User: The target is a GreA/GreB family elongation factor from the Chryseobacterium group.

Target sequence: MEKIIFEKNDIRNYVKALISGKIEKLKNFIEFTLEASRDIKKTPKYDSMREEMQEEIYQMQKQLGALNDLQRNMAKVLNNPTEKVQLGSLVLTNKARFYISVSLGEFFFEGDRFYAISPESPMAKKMMGMRSGDAFTLNNIHQKIIEVI

Starting antibody Fv, numbered sequentially along each chain: VH: DVQLQESGPSLVKPSQTLSLTCSVTGDSITNQGWSWIRKFPGNRLEYMGYVKYGNRTFYNPSLKSRISITRDTSKNQYYLDLNSVTTEDTATYYCANLGGDYWGQGTLVTVSA VL: DIVLTQSPATLSVTPGNSVSLSCRASQSVEAALHWYQQKSHESPRLLIKYVMFLQSGIPSRFSGSGSGTDFTLSINSVETEDFGMYFCQQTLNDPRTFGGGTKLEIK

Folding the sequences together gives this model.
């Protein structure tokens, strides 16, 4: 049987670049929204419109903070091969591909679906310390670990 | 260190099948995915397709099902077959790994009567 | 197919000056954008993977930036060995596609 092989450094760099791209995109949208908010007429008639835009900007700034946290945490993820599930592991099950890293969620790499999850997530906690051949159940879904990389 | 080398004819007649071999040394071909890319006169690059684990393949639809990429793990080689060639298939053909880190030197194939 | 448009088609520069090469995608390629150099009679050489990650052996004067649809390759203080063709490539969607290239030549 042919071994499934993924370059961990490439996946790590791709995830880092995805986070960086999301940060840049959101910063640009915040700047655009700030410019638009300055164009709204400053009369009582438009007060609620300005308040809604300011709330929208605040929510985007909170989202940016969360992305900056992901970026910071992603810098801590190492490329070392792993035999048991830990931070930095690629975990291939009979149902999914997990990258134990940060809570980025679903991404596609070279045509394959992956899930970036933090070590604190319920799924990662269930798998932590497991090896190839181990099985677990979460939310009535049974999975068998095929390979830990 | 991984090395790739293209081999095959430099001249092919229209309507024939172009067959090229990429010989890989320094690693097993089962450890990566492998591509064929060509460069036309005028410096336009076209990604033709790849083969990867499980003999999973992708072929560029622009080649209208004329293309086949296969591999022979016992010889550590993979192959390009391009059917029904025309003069528009004249190009330099490269083999490369899927990641793009390793390329062969390229082989010029001219399609001419 | 995702079309990658590189500009300018030709860039003339005096060695020592800095340049930027543009690659624009017809739709978002997220972070799956890579840069290659190809000199006359040579195979393409991978410079940068995933927008900004410099490959081993590539001089630090090369850098990449951008996201989504707009990407830039920068060369700080061009050296004579840098002249040649530069291609961007996207690998988000099959068929993987290359840009049309930018020729970097001596002014």
């Amino acid at each position: 049987m042919e071994k499934i092989i993924f370059e961990k450094n490439d996946i790590r760099n791709y995830v880092k670049a995805l986070i960086s791209g999301k940060i840049e995109k959101l910063k640009n949208f915040i700047e655009f929204t700030l410019e638009a908010s300055r164009d709204i007429k400053k009369t009582p008639k438009y007060d609620s419109m300005r308040e809604e835009m300011q709330e929208e900007i605040y929510q985007m700034q909170k989202q940016l903070g969360a992305l900056n946290d992901l970026q910071r945490n992603m810098a801590k993820v190492l490329n070392n091969p792993t035999e048991k599930v830990q931070l930095g592991s690629l975990v291939l099950t009979n149902k999914a591909r997990f990258y134990i890293s940060v809570s980025l969620g679903e991404f596609f790499f070279e045509g394959d679906r992956f899930y970036a999850i933090s070590p604190e997530s319920p799924m990662a906690k269930k798998m932590m310390g497991m090896r190839s051949g181990d099985a677990f159940t979460l939310n009535n879904i049974h999975q068998k670990i095929i390979e830990v990389i | 260190d991984v090395q790739l080398q293209e081999s095959g004819p430099s001249l092919v007649k229209p309507s024939q099948t172009l067959s090229l071999t990429c010989s890989v040394t320094g690693d097993s071909i089962t450890n990566q995915g492998w591509s064929w890319i060509r460069k036309f006169p005028g410096n336009r690059l076209e990604y033709m397709g790849y083969v990867k684990y499980g003999n999973r393949t992708f072929y560029n639809p622009s080649l209208k099902s004329r293309i086949s990429i296969t591999r022979d793990t016992s010889k550590n080689q993979y192959y390009l077959d391009l059917n029904s060639v025309t003069t528009e298939d004249t190009a330099t053909y490269y083999c490369a790994n899927l990641g793009g880190d390793y390329w062969g030197q390229g082989t010029l194939v001219t399609v001419s009567a | 197919d995702i079309v990658l448009t590189q500009s300018p088609a030709t860039l003339s520069v005096t060695p020592g000056n800095s340049v930027s090469l543009s690659c624009r995608a017809s739709q978002s390629v997220e972070a799956a954008l890579h840069w290659y150099q190809q000199k006359s009679h040579e195979s393409p050489r991978l410079l940068i993977k995933y927008v900004m990650f410099l490959q081993s052996g590539i001089p630090s004067r090369f850098s990449g930036s951008g996201s989504g649809t707009d990407f830039t390759l920068s060369i700080n203080s061009v050296e004579t060995e840098d002249f040649g063709m530069y291609f961007c490539q996207q690998t988000l969607n099959d068929p993987r596609t290359f840009g049309g290239g930018t020729k970097l030549e001596i002014k």

Expert: All structures and binding outcomes here are computer predictions, not measurements.

User: What does light-chain A32V do?

Expert: Ala32, in CDR-L1, only grazes the target's Tyr14. With valine, predicted affinity falls sharply, and the mutant has no reliably modelled binding position. There may be too little room for a branched side chain so close to Tyr14.

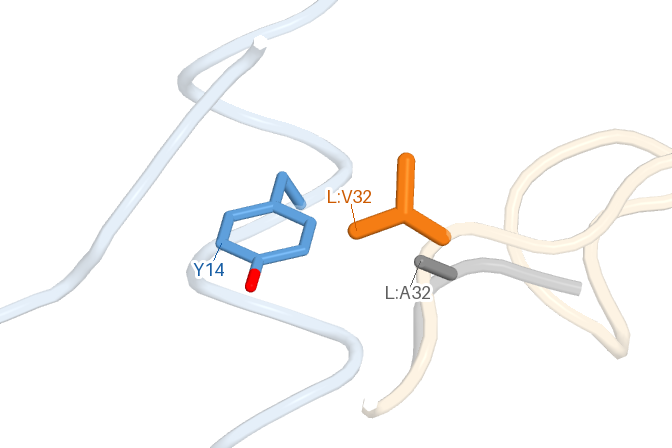
Light-chain A32V beside target Tyr14, with the old side chain gray, the new one orange and target residues blue. Throughout, dashed lines are the polar contacts of just the one model drawn; the text follows the consensus of the predictions, so the two can differ.

User: And light-chain Y50F?

Expert: Tyr50, in CDR-L2, rests against the target's Asp10, Asn13, Tyr14 and Phe109. The replacement is predicted to be helpful, and this mutant becomes the reference. Phenylalanine keeps the same partners, so the ring seems to be what matters, and the hydroxyl may have been costly to bury.

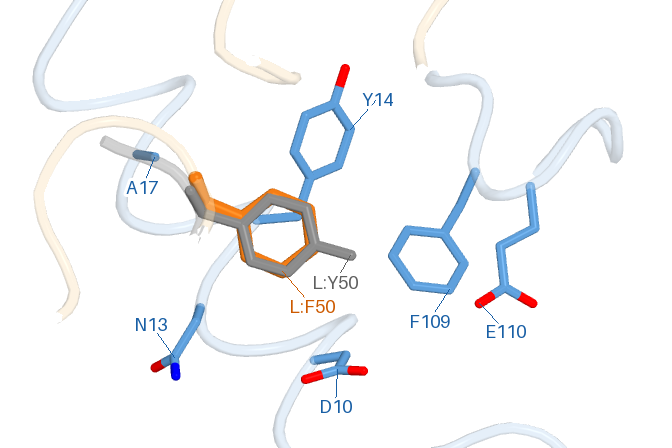
Light-chain Y50F among target Asp10, Asn13, Tyr14, Ala17, Phe109 and Glu110.

User: How does light-chain E30L fare?

Expert: Glu30, in CDR-L1, hydrogen-bonds to the target's Tyr14 and lies against its Leu18. Predicted affinity falls steeply, and no dependable complex emerges. Leucine cannot make that hydrogen bond, which may be important in this reference.

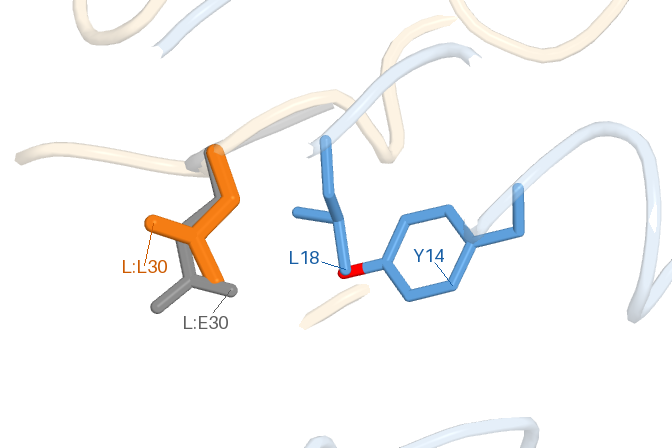
Light-chain E30L, overlaid on the reference's pose, near target Tyr14 and Leu18.

User: What about light-chain A31N?

Expert: Ala31, in CDR-L1, nestles against Tyr14, Ala17 and Leu18 on a target helix. Asparagine is predicted to be very harmful, leaving the antibody's placement uncertain. A larger, polar side chain probably fits poorly into this snug, mostly nonpolar spot.

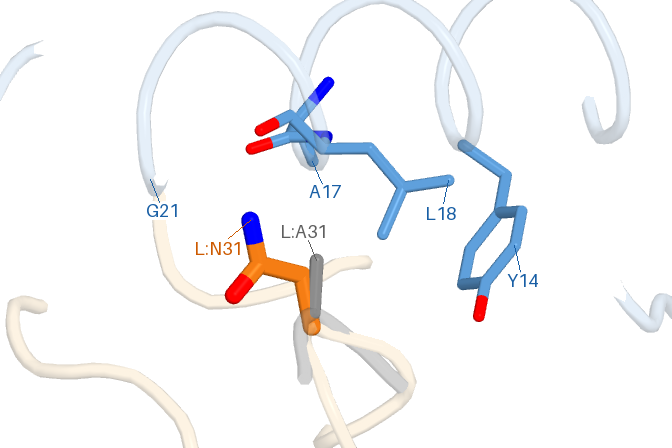
Light-chain A31N with target Tyr14, Ala17, Leu18 and Gly21.

User: What happens with light-chain L92N?

Expert: Leu92, in CDR-L3, brushes the target's Tyr14 and Phe108. Predicted affinity rises, making this the new reference. Asn92 retains only a faint touch on Tyr14. Elsewhere, heavy-chain Thr30 leaves the target's Glu2, and light-chain Glu30 loses its hydrogen bond to Tyr14. These contacts do not explain the gain.

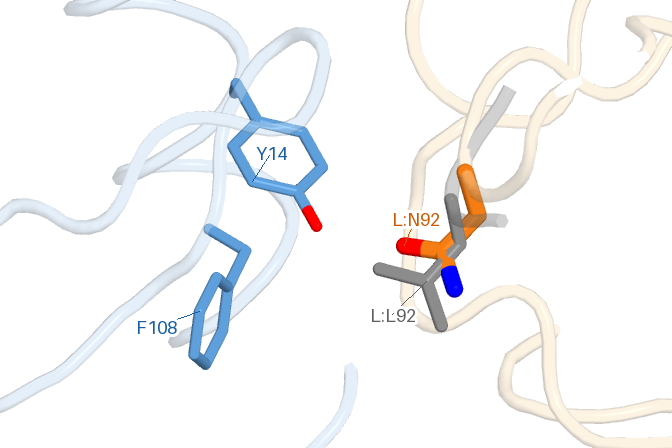
Light-chain L92N near target Tyr14 and Phe108.

User: And light-chain E30L on this reference?

Expert: Glu30 now makes only glancing contact with the target's Tyr14 and Leu18. This time the replacement is predicted to be helpful, and it is carried forward. Leu30 settles against Leu18, while heavy-chain Lys52 gains a hydrogen bond to the backbone of target Glu110, and heavy-chain Tyr53 gains one to target Asp112.

The two E30L mutants differ only at light-chain 92. Plausibly, once Asn92 is present and Glu30 no longer bonds to Tyr14, a nonpolar contact comes at little cost.

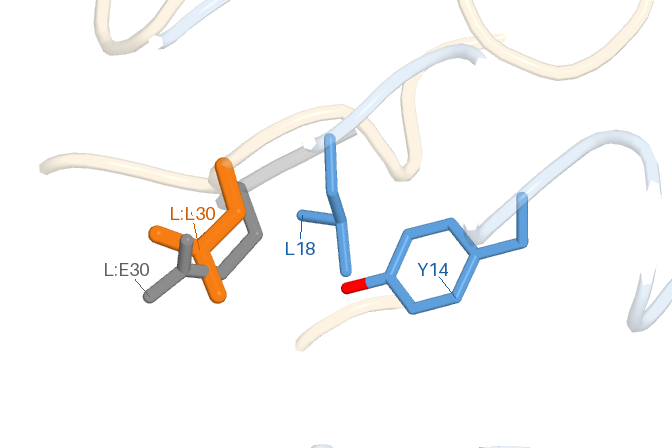
Light-chain E30L beside target Tyr14 and Leu18.

User: What does light-chain R96Y do?

Expert: Arg96, in CDR-L3, just reaches the target's Glu110. Tyrosine raises predicted affinity and joins the reference. Its own contact with Glu110 is equally faint, but light-chain Ala32 now sits against target Tyr14. The benefit may be indirect, through how the neighboring loops settle.

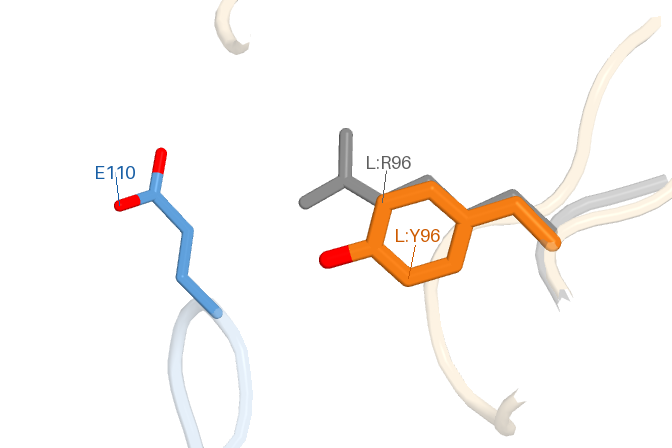
Light-chain R96Y near target Glu110.

User: How about light-chain F53S?

Expert: Phe53, in CDR-L2, covers Asn13, Lys16 and Ala17 of the target. Predicted affinity falls, so phenylalanine stays. Serine reaches only Asn13, and is probably too small to cover this stretch of helix.

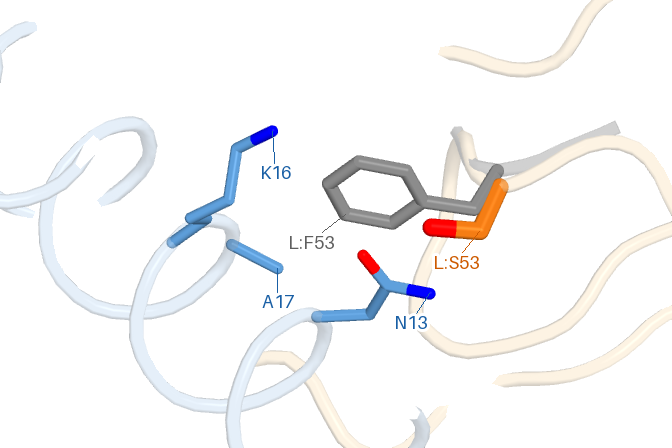
Light-chain F53S with target Asn13, Lys16 and Ala17.

User: What comes of heavy-chain L98N?

Expert: Leu98, in CDR-H3, leans on the target's Glu110. The replacement is predicted to be harmful and is not kept. Asparagine hardly meets Glu110, suggesting that leucine's nonpolar bulk fills this space better, even beside an acidic residue.

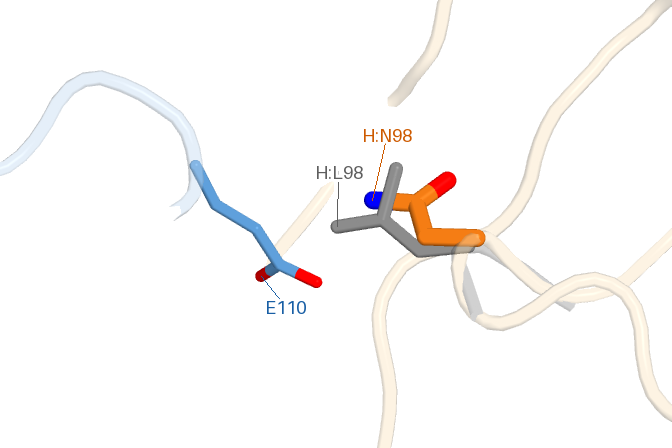
Heavy-chain L98N beside target Glu110.

User: And heavy-chain R56P?

Expert: Arg56, in CDR-H2, forms a salt bridge with the target's Asp112, although it also lies near the like-charged target Arg97. With proline, predicted affinity falls, and the reference stands.

Pro56 has no lasting contact with the target. Also gone are heavy-chain Tyr53's contact with Ile4, heavy-chain Arg71's salt bridge to Glu2 and light-chain Ala32's contact with Tyr14. Both the missing charge and proline's constraint on the backbone could contribute.

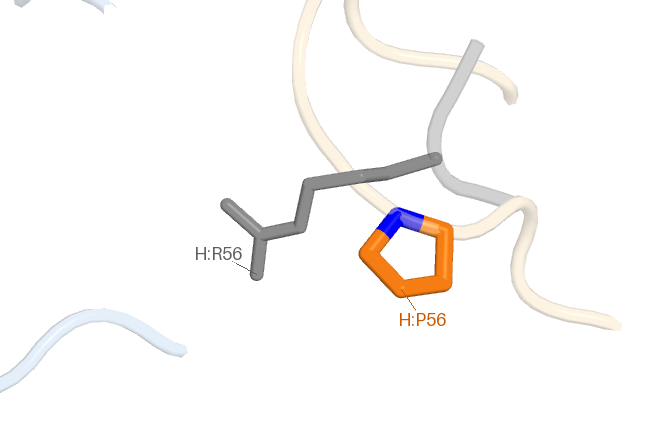
Heavy-chain R56P, with the reference overlaid on the mutant's pose and no target residue near enough to draw.

User: What about light-chain F53Y?

Expert: Phe53 still spans the target's Asn13, Lys16 and Ala17. Tyrosine is predicted to be harmless but no real gain, so the reference is unchanged. It meets the same residues, suggesting that either ring supplies the coverage serine lacks.

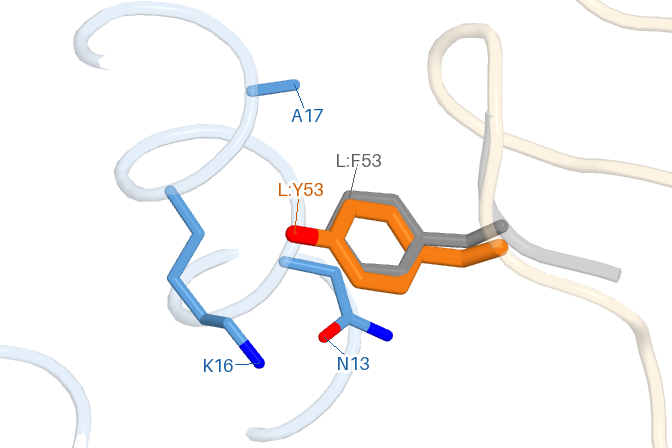
Light-chain F53Y with target Asn13, Lys16 and Ala17.

User: How does light-chain F50Q fare?

Expert: Phe50 sits among the target's Asp10, Asn13, Tyr14 and Phe109. Predicted affinity falls dramatically, and the mutant cannot be placed on the target with confidence. Flexible, polar glutamine presumably cannot stand in for the flat ring that both tyrosine and phenylalanine provide.

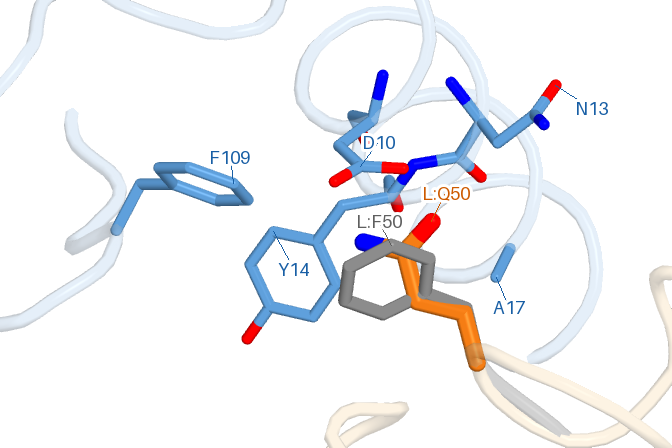
Light-chain F50Q, overlaid on the reference's pose, among target Asp10, Asn13, Tyr14, Ala17 and Phe109.

User: And light-chain L30I?

Expert: Leu30 lies against the target's Leu18. Isoleucine is predicted to be very harmful. It still meets Leu18, but light-chain Ala32 loses contact with Tyr14, and heavy-chain Asp101 is no longer near the like-charged target Asp10. Branching closer to the backbone may shift CDR-L1, though the contacts hardly account for so large a drop.

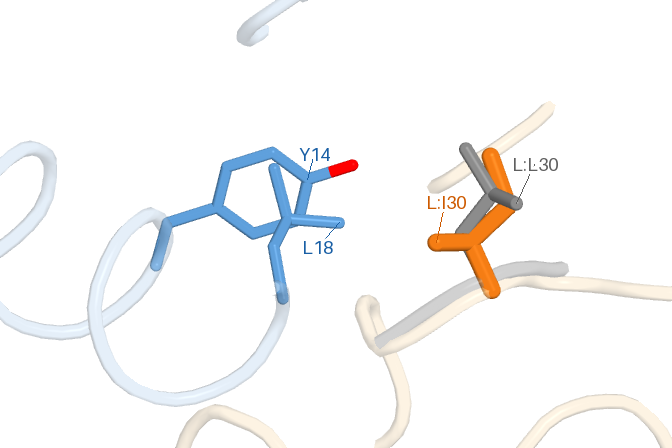
Light-chain L30I near target Tyr14 and Leu18.

User: What happens with heavy-chain L98K?

Expert: Leu98 rests on the target's Glu110, and replacing it with lysine makes predicted affinity fall a long way. Lys98 does form a salt bridge with Glu110, and heavy-chain Tyr53 gains contact with Glu2. However, heavy-chain Lys52 loses both its hydrogen bond to the Glu110 backbone and its salt bridge to Asp112, while heavy-chain Arg56 moves away from Arg97. The new charge pair seems a poor trade for leucine's fit and Lys52's bonds.

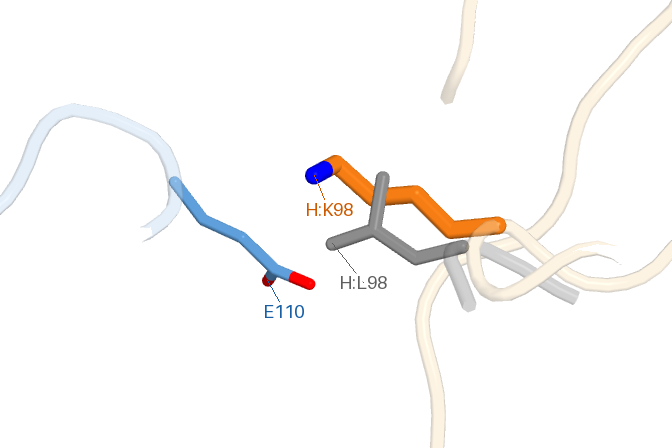
Heavy-chain L98K beside target Glu110.

User: And heavy-chain L98G?

Expert: This removes the leucine side chain that meets the target's Glu110. The replacement is predicted to be severely harmful. Gly98 makes no consistent target contact, light-chain Ala32 parts from Tyr14, and heavy-chain Asp101 moves away from Asp10. Glycine probably leaves a gap and loosens CDR-H3, which fits the need for nonpolar bulk suggested by asparagine and lysine.

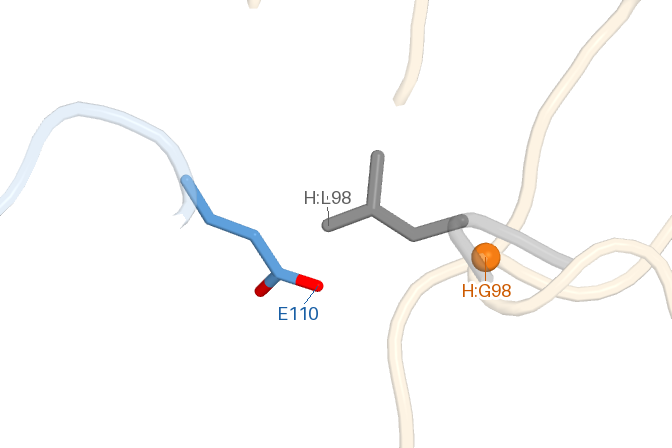
Heavy-chain L98G near target Glu110.

User: Which design is best overall, and what does this target want?

Expert: The best carries light-chain E30L+Y50F+L92N+R96Y. Its predicted affinity is far above the starting antibody's, and its interface is modelled with confidence.

Final sequence: VH: DVQLQESGPSLVKPSQTLSLTCSVTGDSITNQGWSWIRKFPGNRLEYMGYVKYGNRTFYNPSLKSRISITRDTSKNQYYLDLNSVTTEDTATYYCANLGGDYWGQGTLVTVSA VL: DIVLTQSPATLSVTPGNSVSLSCRASQSVLAALHWYQQKSHESPRLLIKFVMFLQSGIPSRFSGSGSGTDFTLSINSVETEDFGMYFCQQTNNDPYTFGGGTKLEIK

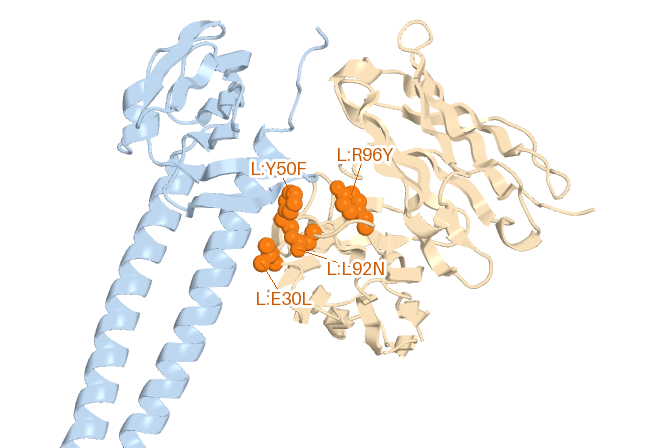
The whole final complex, with the target pale blue, the antibody pale orange and side chains that differ from the start as orange spheres.

Along the target helix from Asp10 to Leu18, the predictions favor closely fitting, mostly nonpolar light-chain side chains. That means small alanines at 31 and 32, phenylalanine at 50, and phenylalanine or tyrosine at 53. Leucine is favored at 30, but only with Asn92 present. Asn92 and Tyr96 help despite little direct contact. Light-chain Lys49 pairs with Asp10 and Met52 meets Ala17, though neither is varied here.

On the heavy chain, the predictions favor leucine at 98 against target Glu110 and arginine at 56 for Asp112. The modelled interface also uses the untested Lys52 at Glu110 and Asp112, Gly54 and Arg71 at Glu2, Tyr53 at Ile4 and Phe6, and Asn31 at Ile5.

They argue against enlarging light-chain 31 or 32, removing the rings at light-chain 50 or 53, and isoleucine at light-chain 30. They also disfavor proline at heavy-chain 56 and a polar, charged or absent side chain at heavy-chain 98, even one that makes a salt bridge.